# Reshaping a minibinder for a Pseudomonas relaxase domain

A lone tyrosine sits on a helix in this binding site, which also holds three strand histidines and several lysines. The target is a relaxase/mobilization nuclease domain-containing protein from the Pseudomonas syringae group.

Target sequence: MIIKEVPRIKPNTKNLAKYVLAKAERISGNIPINMSNIQESAGEIQNSFNSRLTAKQKSNEMHYIVSFEEQHQEITDDKLLLLGNELVKKHFGDNRNFLIAVHRDTKNPHLHLVMENRDFDNKPFYKKDNYRGLESLAQTLEKKILAKK

Starting 86-residue minibinder: MSERERIIYEILSNLDREVIRLGERGGLDEAVEIAYSLIAEVDDEEILRELRRRLEERARRARDPEERRAYEEMARAVEAVERVNQ

Co-folded model of the target and the binder:
Amino acid sequence: MIIKEVPRIKPNTKNLAKYVLAKAERISGNIPINMSNIQESAGEIQNSFNSRLTAKQKSNEMHYIVSFEEQHQEITDDKLLLLGNELVKKHFGDNRNFLIAVHRDTKNPHLHLVMENRDFDNKPFYKKDNYRGLESLAQTLEKKILAKK
Amino acid sequence: MSERERIIYEILSNLDREVIRLGERGGLDEAVEIAYSLIAEVDDEEILRELRRRLEERARRARDPEERRAYEEMARAVEAVERVNQ
């Protein structure tokens, strides 16, 4: 299992959400989504995230990819979503808007984690040793949730 | 450097890094996942056209077949985003 943060080079929350939703096999999170109207839902996500922007910020989003190796192709969407929800809850905190999507358009099953940077208390995400902590948690969850039955 | 040129440079630098890392876990599929994620946010036709041109050139110059395939897949990702934006 590999986790990468996608850098914010030209942030566009609406386009990111459109892409993530359009290819999703399954979704989870705390954001209302109408899969029959992805463009409207993506616009609403952008409006929601932008409502917490400060004057100095370019975007209020974080984007991570959790990629699983080819031998994990048989893992169910339910297990992938369980792992994604646990990552958000335990590492990032679920006191923020977030969307989790399962993508299977490559040989590697993968999750997109799209999250507000600012939480509901308007505090930006910060964690000392963020990447190391995320990798450690991910390894624990992989063993717990994705262990071969 | 113009804003457009900065965006092109930064995206390409990230994609070139993924090609260097093709021997690691994730391989080609991870490189494609990252490429789609970076490119999907771009709505500027000039940036997309230039990215596609530069990725196709990188594919033509690549000596390693795996590197060539990666750049080809990345160029296809740009093409797919161009179609969606039309």
């Amino acid at each position: 299992m590999i986790i990468k943060e996608v850098p914010r080079i030209k942030p566009n929350t609406k386009n990111l959400a459109k892409y993530v939703l359009a290819k999703a096999e399954r979704i989870s999170g705390n954001i209302p989504i109408n899969m029959s109207n992805i463009q409207e839902s993506a616009g609403e996500i952008q409006n929601s995230f932008n409502s917490r922007l400060t004057a100095k910020q370019k975007s209020n989003e974080m984007h991570y990819i959790v990629s699983f190796e080819e031998q994990h192709q048989e893992i169910t969407d339910d297990k992938l979503l369980l792992l994604g929800n646990e990552l958000v809850k335990k590492h990032f905190g679920d006191n923020r808007n977030f969307l989790i999507a399962v993508h299977r358009d490559t040989k590697n099953p993968h999750l997109h984690l799209v999250m507000e940077n600012r939480d509901f208390d308007n505090k930006p995400f910060y964690k000392k040793d963020n990447y190391r902590g995320l990798e450690s948690l991910a390894q624990t969850l992989e063993k717990k949730i994705l262990a071969k039955k | 450097m113009s804003e457009r040129e900065r965006i092109i440079y930064e995206i390409l630098s990230n994609l070139d890094r993924e090609v260097i890392r093709l021997g690691e876990r994730g391989g080609l599929d991870e490189a494609v996942e990252i490429a789609y994620s970076l490119i999907a946010e771009v709505d500027d036709e000039e940036i997309l056209r230039e990215l596609r041109r530069r990725l196709e050139e990188r594919a033509r110059r690549a000596r390693d077949p795996e590197e060539r395939r990666a750049y080809e897949e990345m160029a296809r990702a740009v093409e797919a985003v161009e179609r969606v934006n039309q």

Every structure and outcome here is computed, and none has been checked by experiment. Each design mutates the baseline, the best binder so far. Residues belong to the binder unless marked as the target's.

## Design 1: Glu10Leu, Glu18Pro, Ser37Gly

Glu10 rests against target Ile9, Glu18 forms a salt bridge with target Lys4, and Ser37 touches target Val6. Would these mutations compromise the binder's hold?

Result: Unlikely; the predicted hold stays about the same, and the baseline stands. Pro18 loses the bridge and Gly37 makes little contact, but new backbone hydrogen bonds to target Asn15 may compensate.

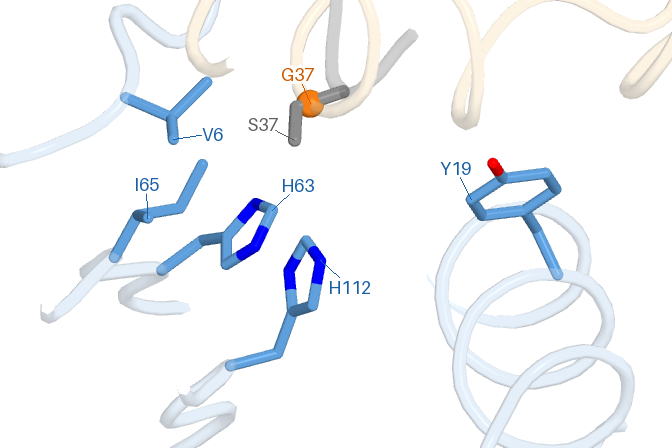
Ser37Gly, with the old residue gray, the new orange, and target Val6, Tyr19, His63, Ile65 and His112 blue. Dashes in these pictures mark polar contacts in a single prediction; the text counts only contacts that most of the models share.

## Design 2: Asn14Gln, Glu18Asn, Ile47Lys

Asn14 grazes target Pro7 and Ile9, Glu18 pairs with target Lys4, and Ile47 brushes target Lys10. Any binding penalty?

Result: Yes, a large predicted penalty. Gln14 reaches target Pro7, but the bridges from positions 18 and 43 disappear. Lys47 sits near target Lys10, so repulsion may contribute.

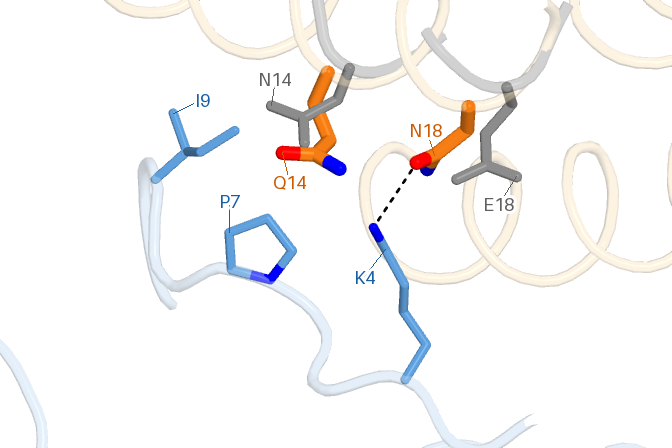
Asn14Gln and Glu18Asn beside target Lys4, Pro7 and Ile9.

## Design 3: Ile11Ser, Tyr36Asp, Asp43Leu

Ile11 contacts target Ile9, Tyr36 leans on target Tyr19, and Asp43 bonds with target Lys10 and Asn12. What happens to affinity?

Result: Predicted affinity falls sharply. No reliable bound arrangement emerges, so contacts cannot explain the loss.

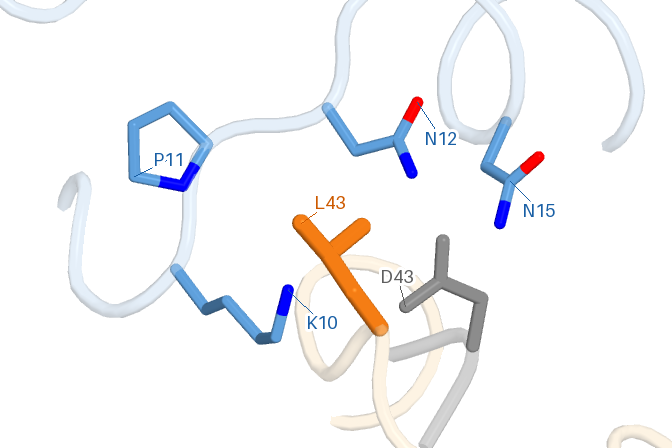
Asp43Leu laid onto the baseline's pose, near target Lys10, Pro11, Asn12 and Asn15.

## Design 4: Arg6Lys, Glu30Asp, Tyr36Pro

Arg6 lies near target Lys58, Glu30 bridges to target Lys4, and Tyr36 meets target Tyr19. Is this set an upgrade?

Result: No, a predicted downgrade. Lys6 makes no lasting contact, while Asp30 keeps the bridge and adds a hydrogen bond to target Ser67. Pro36 still meets the tyrosine, but proline lacks a backbone amide hydrogen and may strain the binder's second helix.

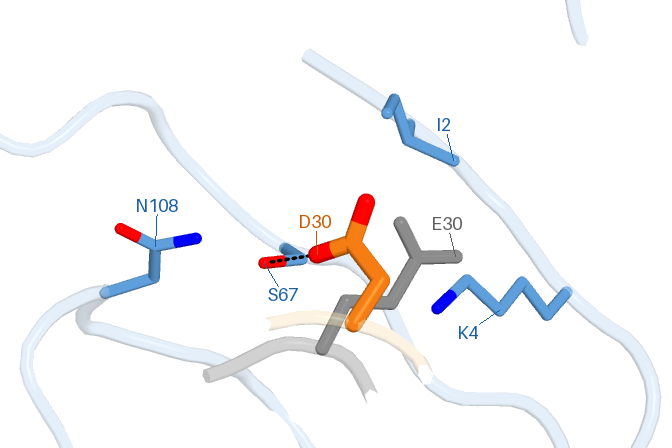
Glu30Asp among target Ile2, Lys4, Ser67 and Asn108.

## Design 5: Ile11Leu, Tyr36Phe, Ala40Leu

Ile11 touches target Ile9, while Tyr36 and Ala40 both contact target Tyr19. Would these replacements loosen the hold?

Result: Yes, the modelled hold weakens. All three contacts survive, and Leu40 also reaches target Asn15 and Leu16. Packing against target Ile2 and Lys4 diminishes, perhaps because the added bulk shifts the binder.

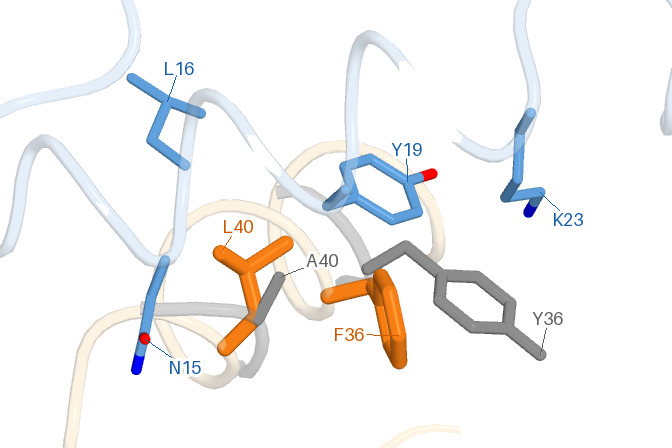
Ala40Leu and Tyr36Phe with target Asn15, Leu16, Tyr19 and Lys23.

## Design 6: Arg21Glu, Glu41Tyr

Arg21 and Glu41 each face a like charge, target Lys4 and Glu61 respectively. Glu41 also bridges to target Arg8 and contacts target Pro11, Asn12 and Leu16. Is there a cost to binding?

Result: Yes, a heavy predicted cost. Glu21 pairs with target Lys4, and Tyr41 hydrogen-bonds to target Glu61 while giving up the arginine bridge. These mostly sensible contacts leave the drop unexplained.

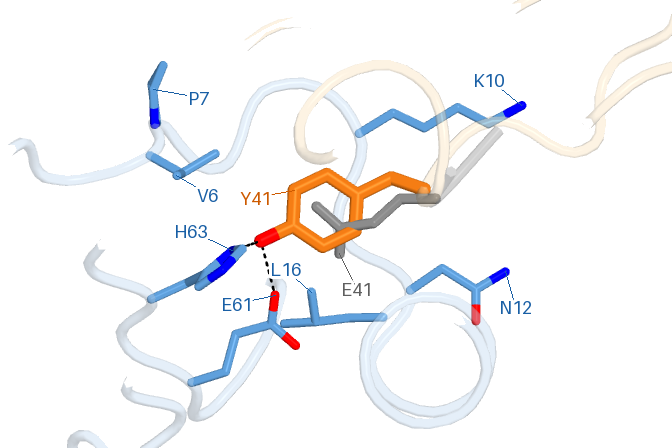
Glu41Tyr near target Asn12, Leu16, Glu61 and His63.

## Design 7: Ala31Val, Glu33Val, Asp43Gly

Ala31 has no regular target partner, Glu33 lies against target His110, and Asp43 bonds with target Lys10 and Asn12. What do these mutations do to affinity?

Result: They leave predicted affinity about where it is and are not kept. Val33 adds target Ile65, while Gly43 loses both bonds. A gain and a loss may be cancelling.

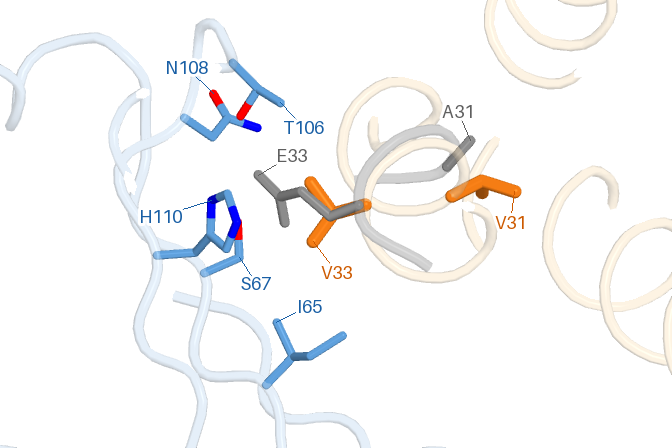
Glu33Val and Ala31Val with target Ile65, Thr106 and His110.

## Design 8: Arg21Glu, Tyr36Ala, Glu41Tyr

Arg21 faces target Lys4, Tyr36 presses on target Tyr19, and Glu41 lies by target Arg8, Pro11 and Leu16. Is this combination an upgrade?

Result: Yes, a predicted upgrade, and all three mutations enter the baseline. Ala36 only skims target Tyr19, and Glu21 only skims target Lys4. Tyr41 nestles against target Lys10, Pro11, Asn12 and Leu16, hydrogen-bonding to target Glu61.

Only Tyr36Ala separates this from design 6, so it accounts for the turnaround in this background. A small side chain probably lets the helix settle better beside the target's tyrosine.

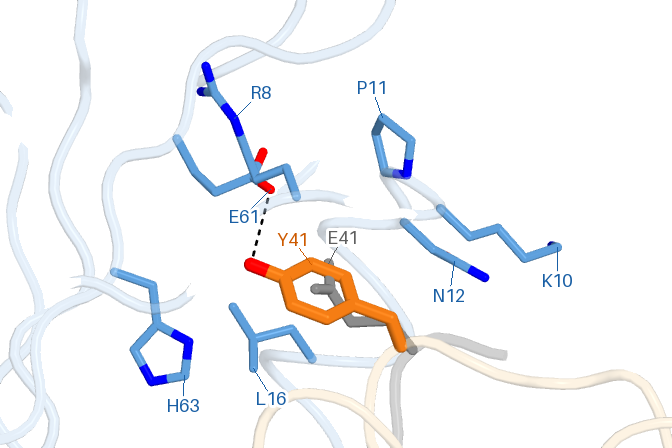
Glu41Tyr among target Lys10, Pro11, Asn12, Leu16 and Glu61.

## Design 9: Glu10Ala, Gly27Val, Asn85Glu

Glu10 touches target Ile9, loop residue Gly27 has no consistent contact, and Asn85 hydrogen-bonds to target Asn15. Would the hold suffer?

Result: Yes, it is predicted to suffer badly. Ala10 keeps its contact and Val27 finds target Ile2, but Glu85 disengages. Backbone bonds to target Asn12 and Asn15 also go, suggesting poorer seating there.

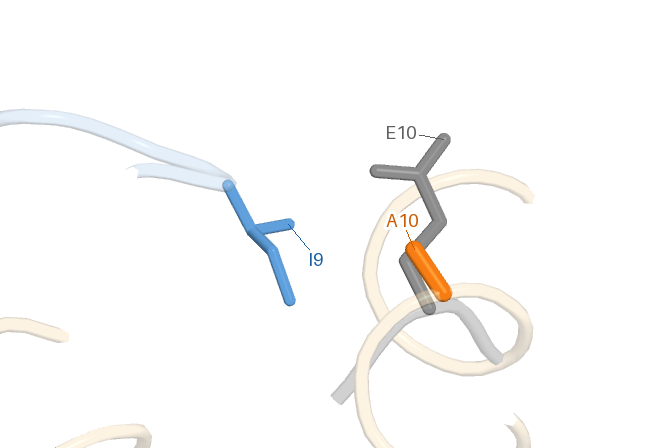
Glu10Ala beside target Ile9.

## Design 10: Glu30Ser, Glu33Ser, Asp43Tyr

Glu30 now hydrogen-bonds to target Asn108, Glu33 to target Ser67 and Thr106, and Asp43 to target Asn12. Any penalty for replacing them?

Result: Yes, a steep computed penalty. Ser30 and Ser33 bond instead to target Ser67 and His110, respectively. Tyr43 rests on target Asn15, where its bulk may explain the loss of neighbouring backbone bonds.

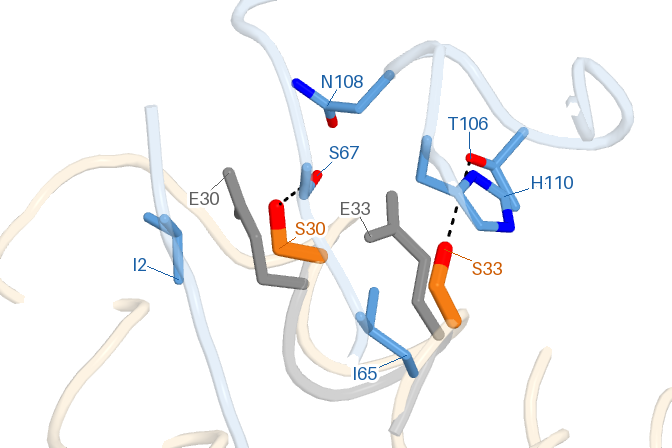
Glu33Ser and Glu30Ser with target Ser67, Thr106, Asn108 and His110.

## Design 11: Ala36Met, Val42Ser

Ala36 hardly reaches target Tyr19, and Val42's backbone bonds to target Asn15. How does affinity respond?

Result: It drops greatly in the prediction. Met36 presses on target Tyr19, Ser42 loses the backbone bond, and Glu33 switches hydrogen-bond partners. This fits a preference for a small residue at 36, though Val42Ser may share the blame.

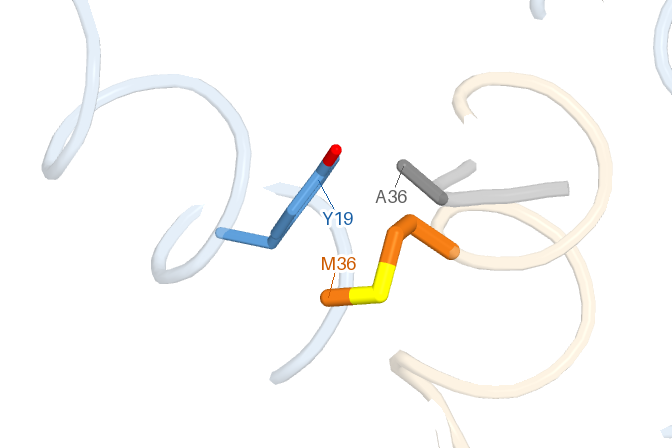
Ala36Met beside target Tyr19.

## Design 12: Glu18Ala, Glu30Asp, Val42Phe

Glu18 pairs with target Lys4, Glu30 contacts target Ile2, Ser67 and Asn108, and Val42 bonds to target Asn15. Is this a step up?

Result: No, a large predicted step down. Ala18 loses the bridge, although Asp30 bonds to target Ser67 and Asn108. Phe42 lies against target Ile9 and Lys10, possibly displacing Ile7, which loses touch with that lysine.

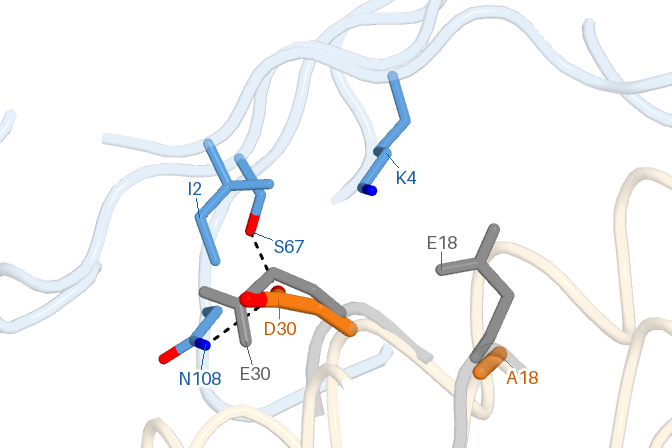
Glu30Asp and Glu18Ala with target Ile2, Lys4, Ser67 and Asn108.

## Design 13: Glu33Val, Leu38Gln

Glu33 contacts target Ser67, Thr106 and His110, while Leu38 covers target Val6, Pro7 and Ile9. Would this pair compromise the hold?

Result: Unlikely; the hold is expected to tighten, and both mutations join the baseline. Val33 fits against target Ile65, Thr106 and His110, while Gln38 retains target Pro7. Valine's compact, nonpolar shape plausibly suits that patch, but neither mutation is tested alone, and design 7 includes Val33 without a net gain.

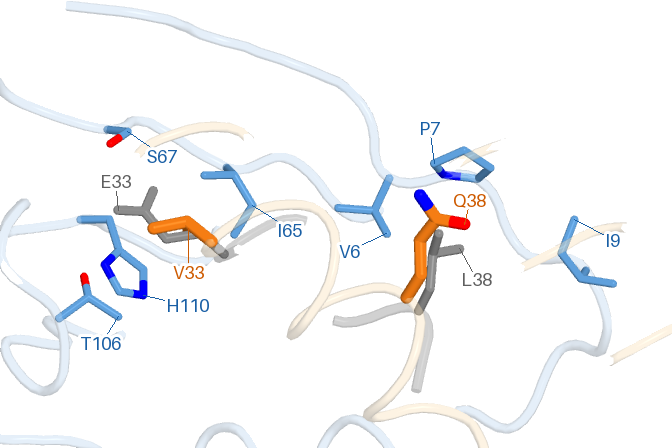
Glu33Val and Leu38Gln with target Val6, Pro7, Ile65, Thr106 and His110.

## Design 14: Val84Ile, Asn85Leu

Val84 sits against target Lys18, Tyr19 and Ala22, and Asn85 hydrogen-bonds to target Asn15. Does binding pay a price?

Result: Yes, a large predicted one. Ile84 adds target Lys23, and Leu85 touches target Asn15 and Lys18. However, leucine's side chain cannot hydrogen-bond, and backbone bonds from Ala40 and Tyr41 vanish too. Extra packing apparently fails to replace these polar links.

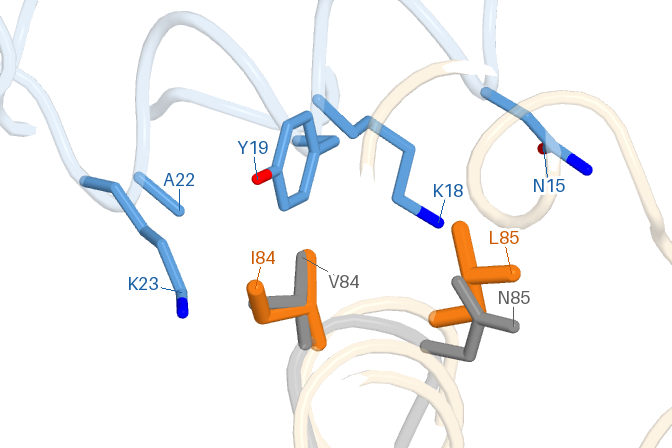
Val84Ile and Asn85Leu along target Asn15, Lys18, Tyr19, Ala22 and Lys23.

## Design 15: Asn14Leu, Gly27Ile, Ala80Glu

All three make only glancing contact: Asn14 with target Pro7 and Ile9, Gly27 with no steady partner, and Ala80 with target Lys23. What becomes of affinity?

Result: Predicted affinity rises, and the baseline takes all three mutations. Leu14 rests on target Pro7, Glu80 bridges to target Lys23, and Ile27 grazes target Ile2 and Glu69. Glu21 also pairs with target Lys4. Nonpolar packing and charge pairing may both help.

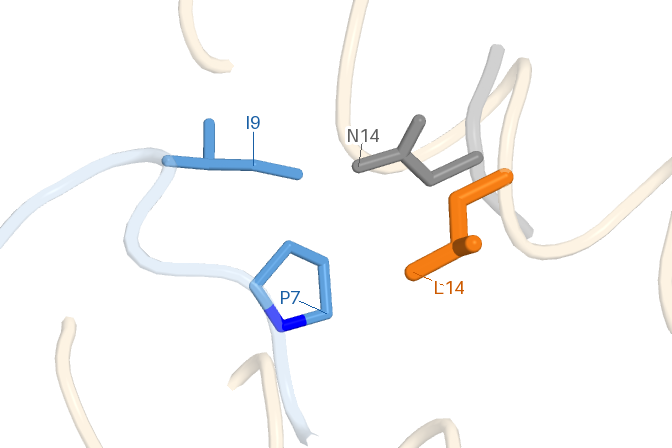
Asn14Leu beside target Pro7 and Ile9.

## Design 16: Val33Ala, Ile34Arg, Glu80Arg

Val33 contacts target Ile65, Thr106 and His110, Ile34 touches target Lys4, and Glu80 pairs with target Lys23. Is this an upgrade?

Result: No, a computed downgrade. Ala33 loses most of the packing. Arg34 brings positive charge beside target Lys4, whose bridges to Glu18 and Glu21 break. These losses probably outweigh Arg80's new bridge to target Asp105.

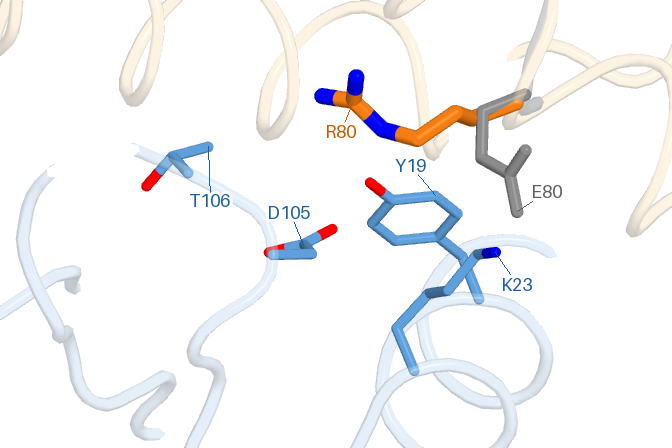
Glu80Arg near target Tyr19, Lys23, Asp105 and Thr106.

## What this target wants

Design 15 is the overall best, predicted to bind far better than the start. It carries Asn14Leu, Arg21Glu, Gly27Ile, Glu33Val, Tyr36Ala, Leu38Gln, Glu41Tyr and Ala80Glu.

Final sequence: MSERERIIYEILSLLDREVIELGERGILDEAVVIAASQIAYVDDEEILRELRRRLEERARRARDPEERRAYEEMARAVEEVERVNQ

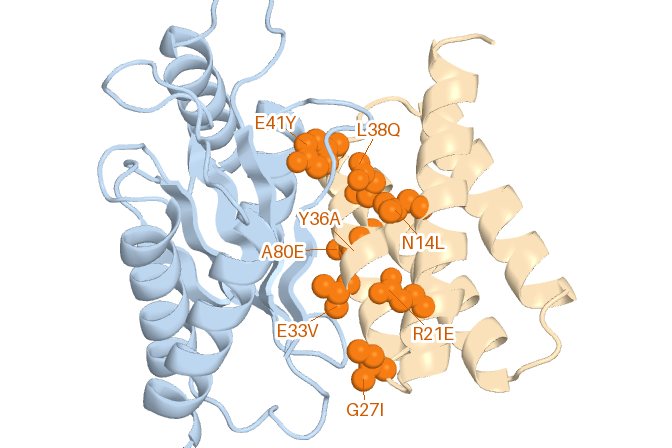
The final complex, with the target pale blue, the binder pale orange and mutated side chains as orange spheres.

Because mutations come in groups, most individual preferences are inferences. On the binder's first helix, the predictions favor nonpolar Ile11 and Leu14 against target Ile9 and Pro7, with acidic residues at 18 and 21 facing target Lys4.

On the second helix, they favor a hydrogen-bonding glutamate at 30, a compact valine at 33 and a glutamine at 38, which bonds to the backbone of target Pro7 in the final model. Tyr41 lies along the target's loop, its hydroxyl now reaching target His63. The clearest lesson is to pair it with a small residue at 36, leaving room for target Tyr19. On the fourth helix, the predictions favor an acid at 80 for target Lys23, valine at 84 and a polar amide at 85.

They disfavor bulk or proline at 36, added positive charge near target Lys4 or Lys10, and extra packing that sacrifices hydrogen bonds to target Asn12 and Asn15.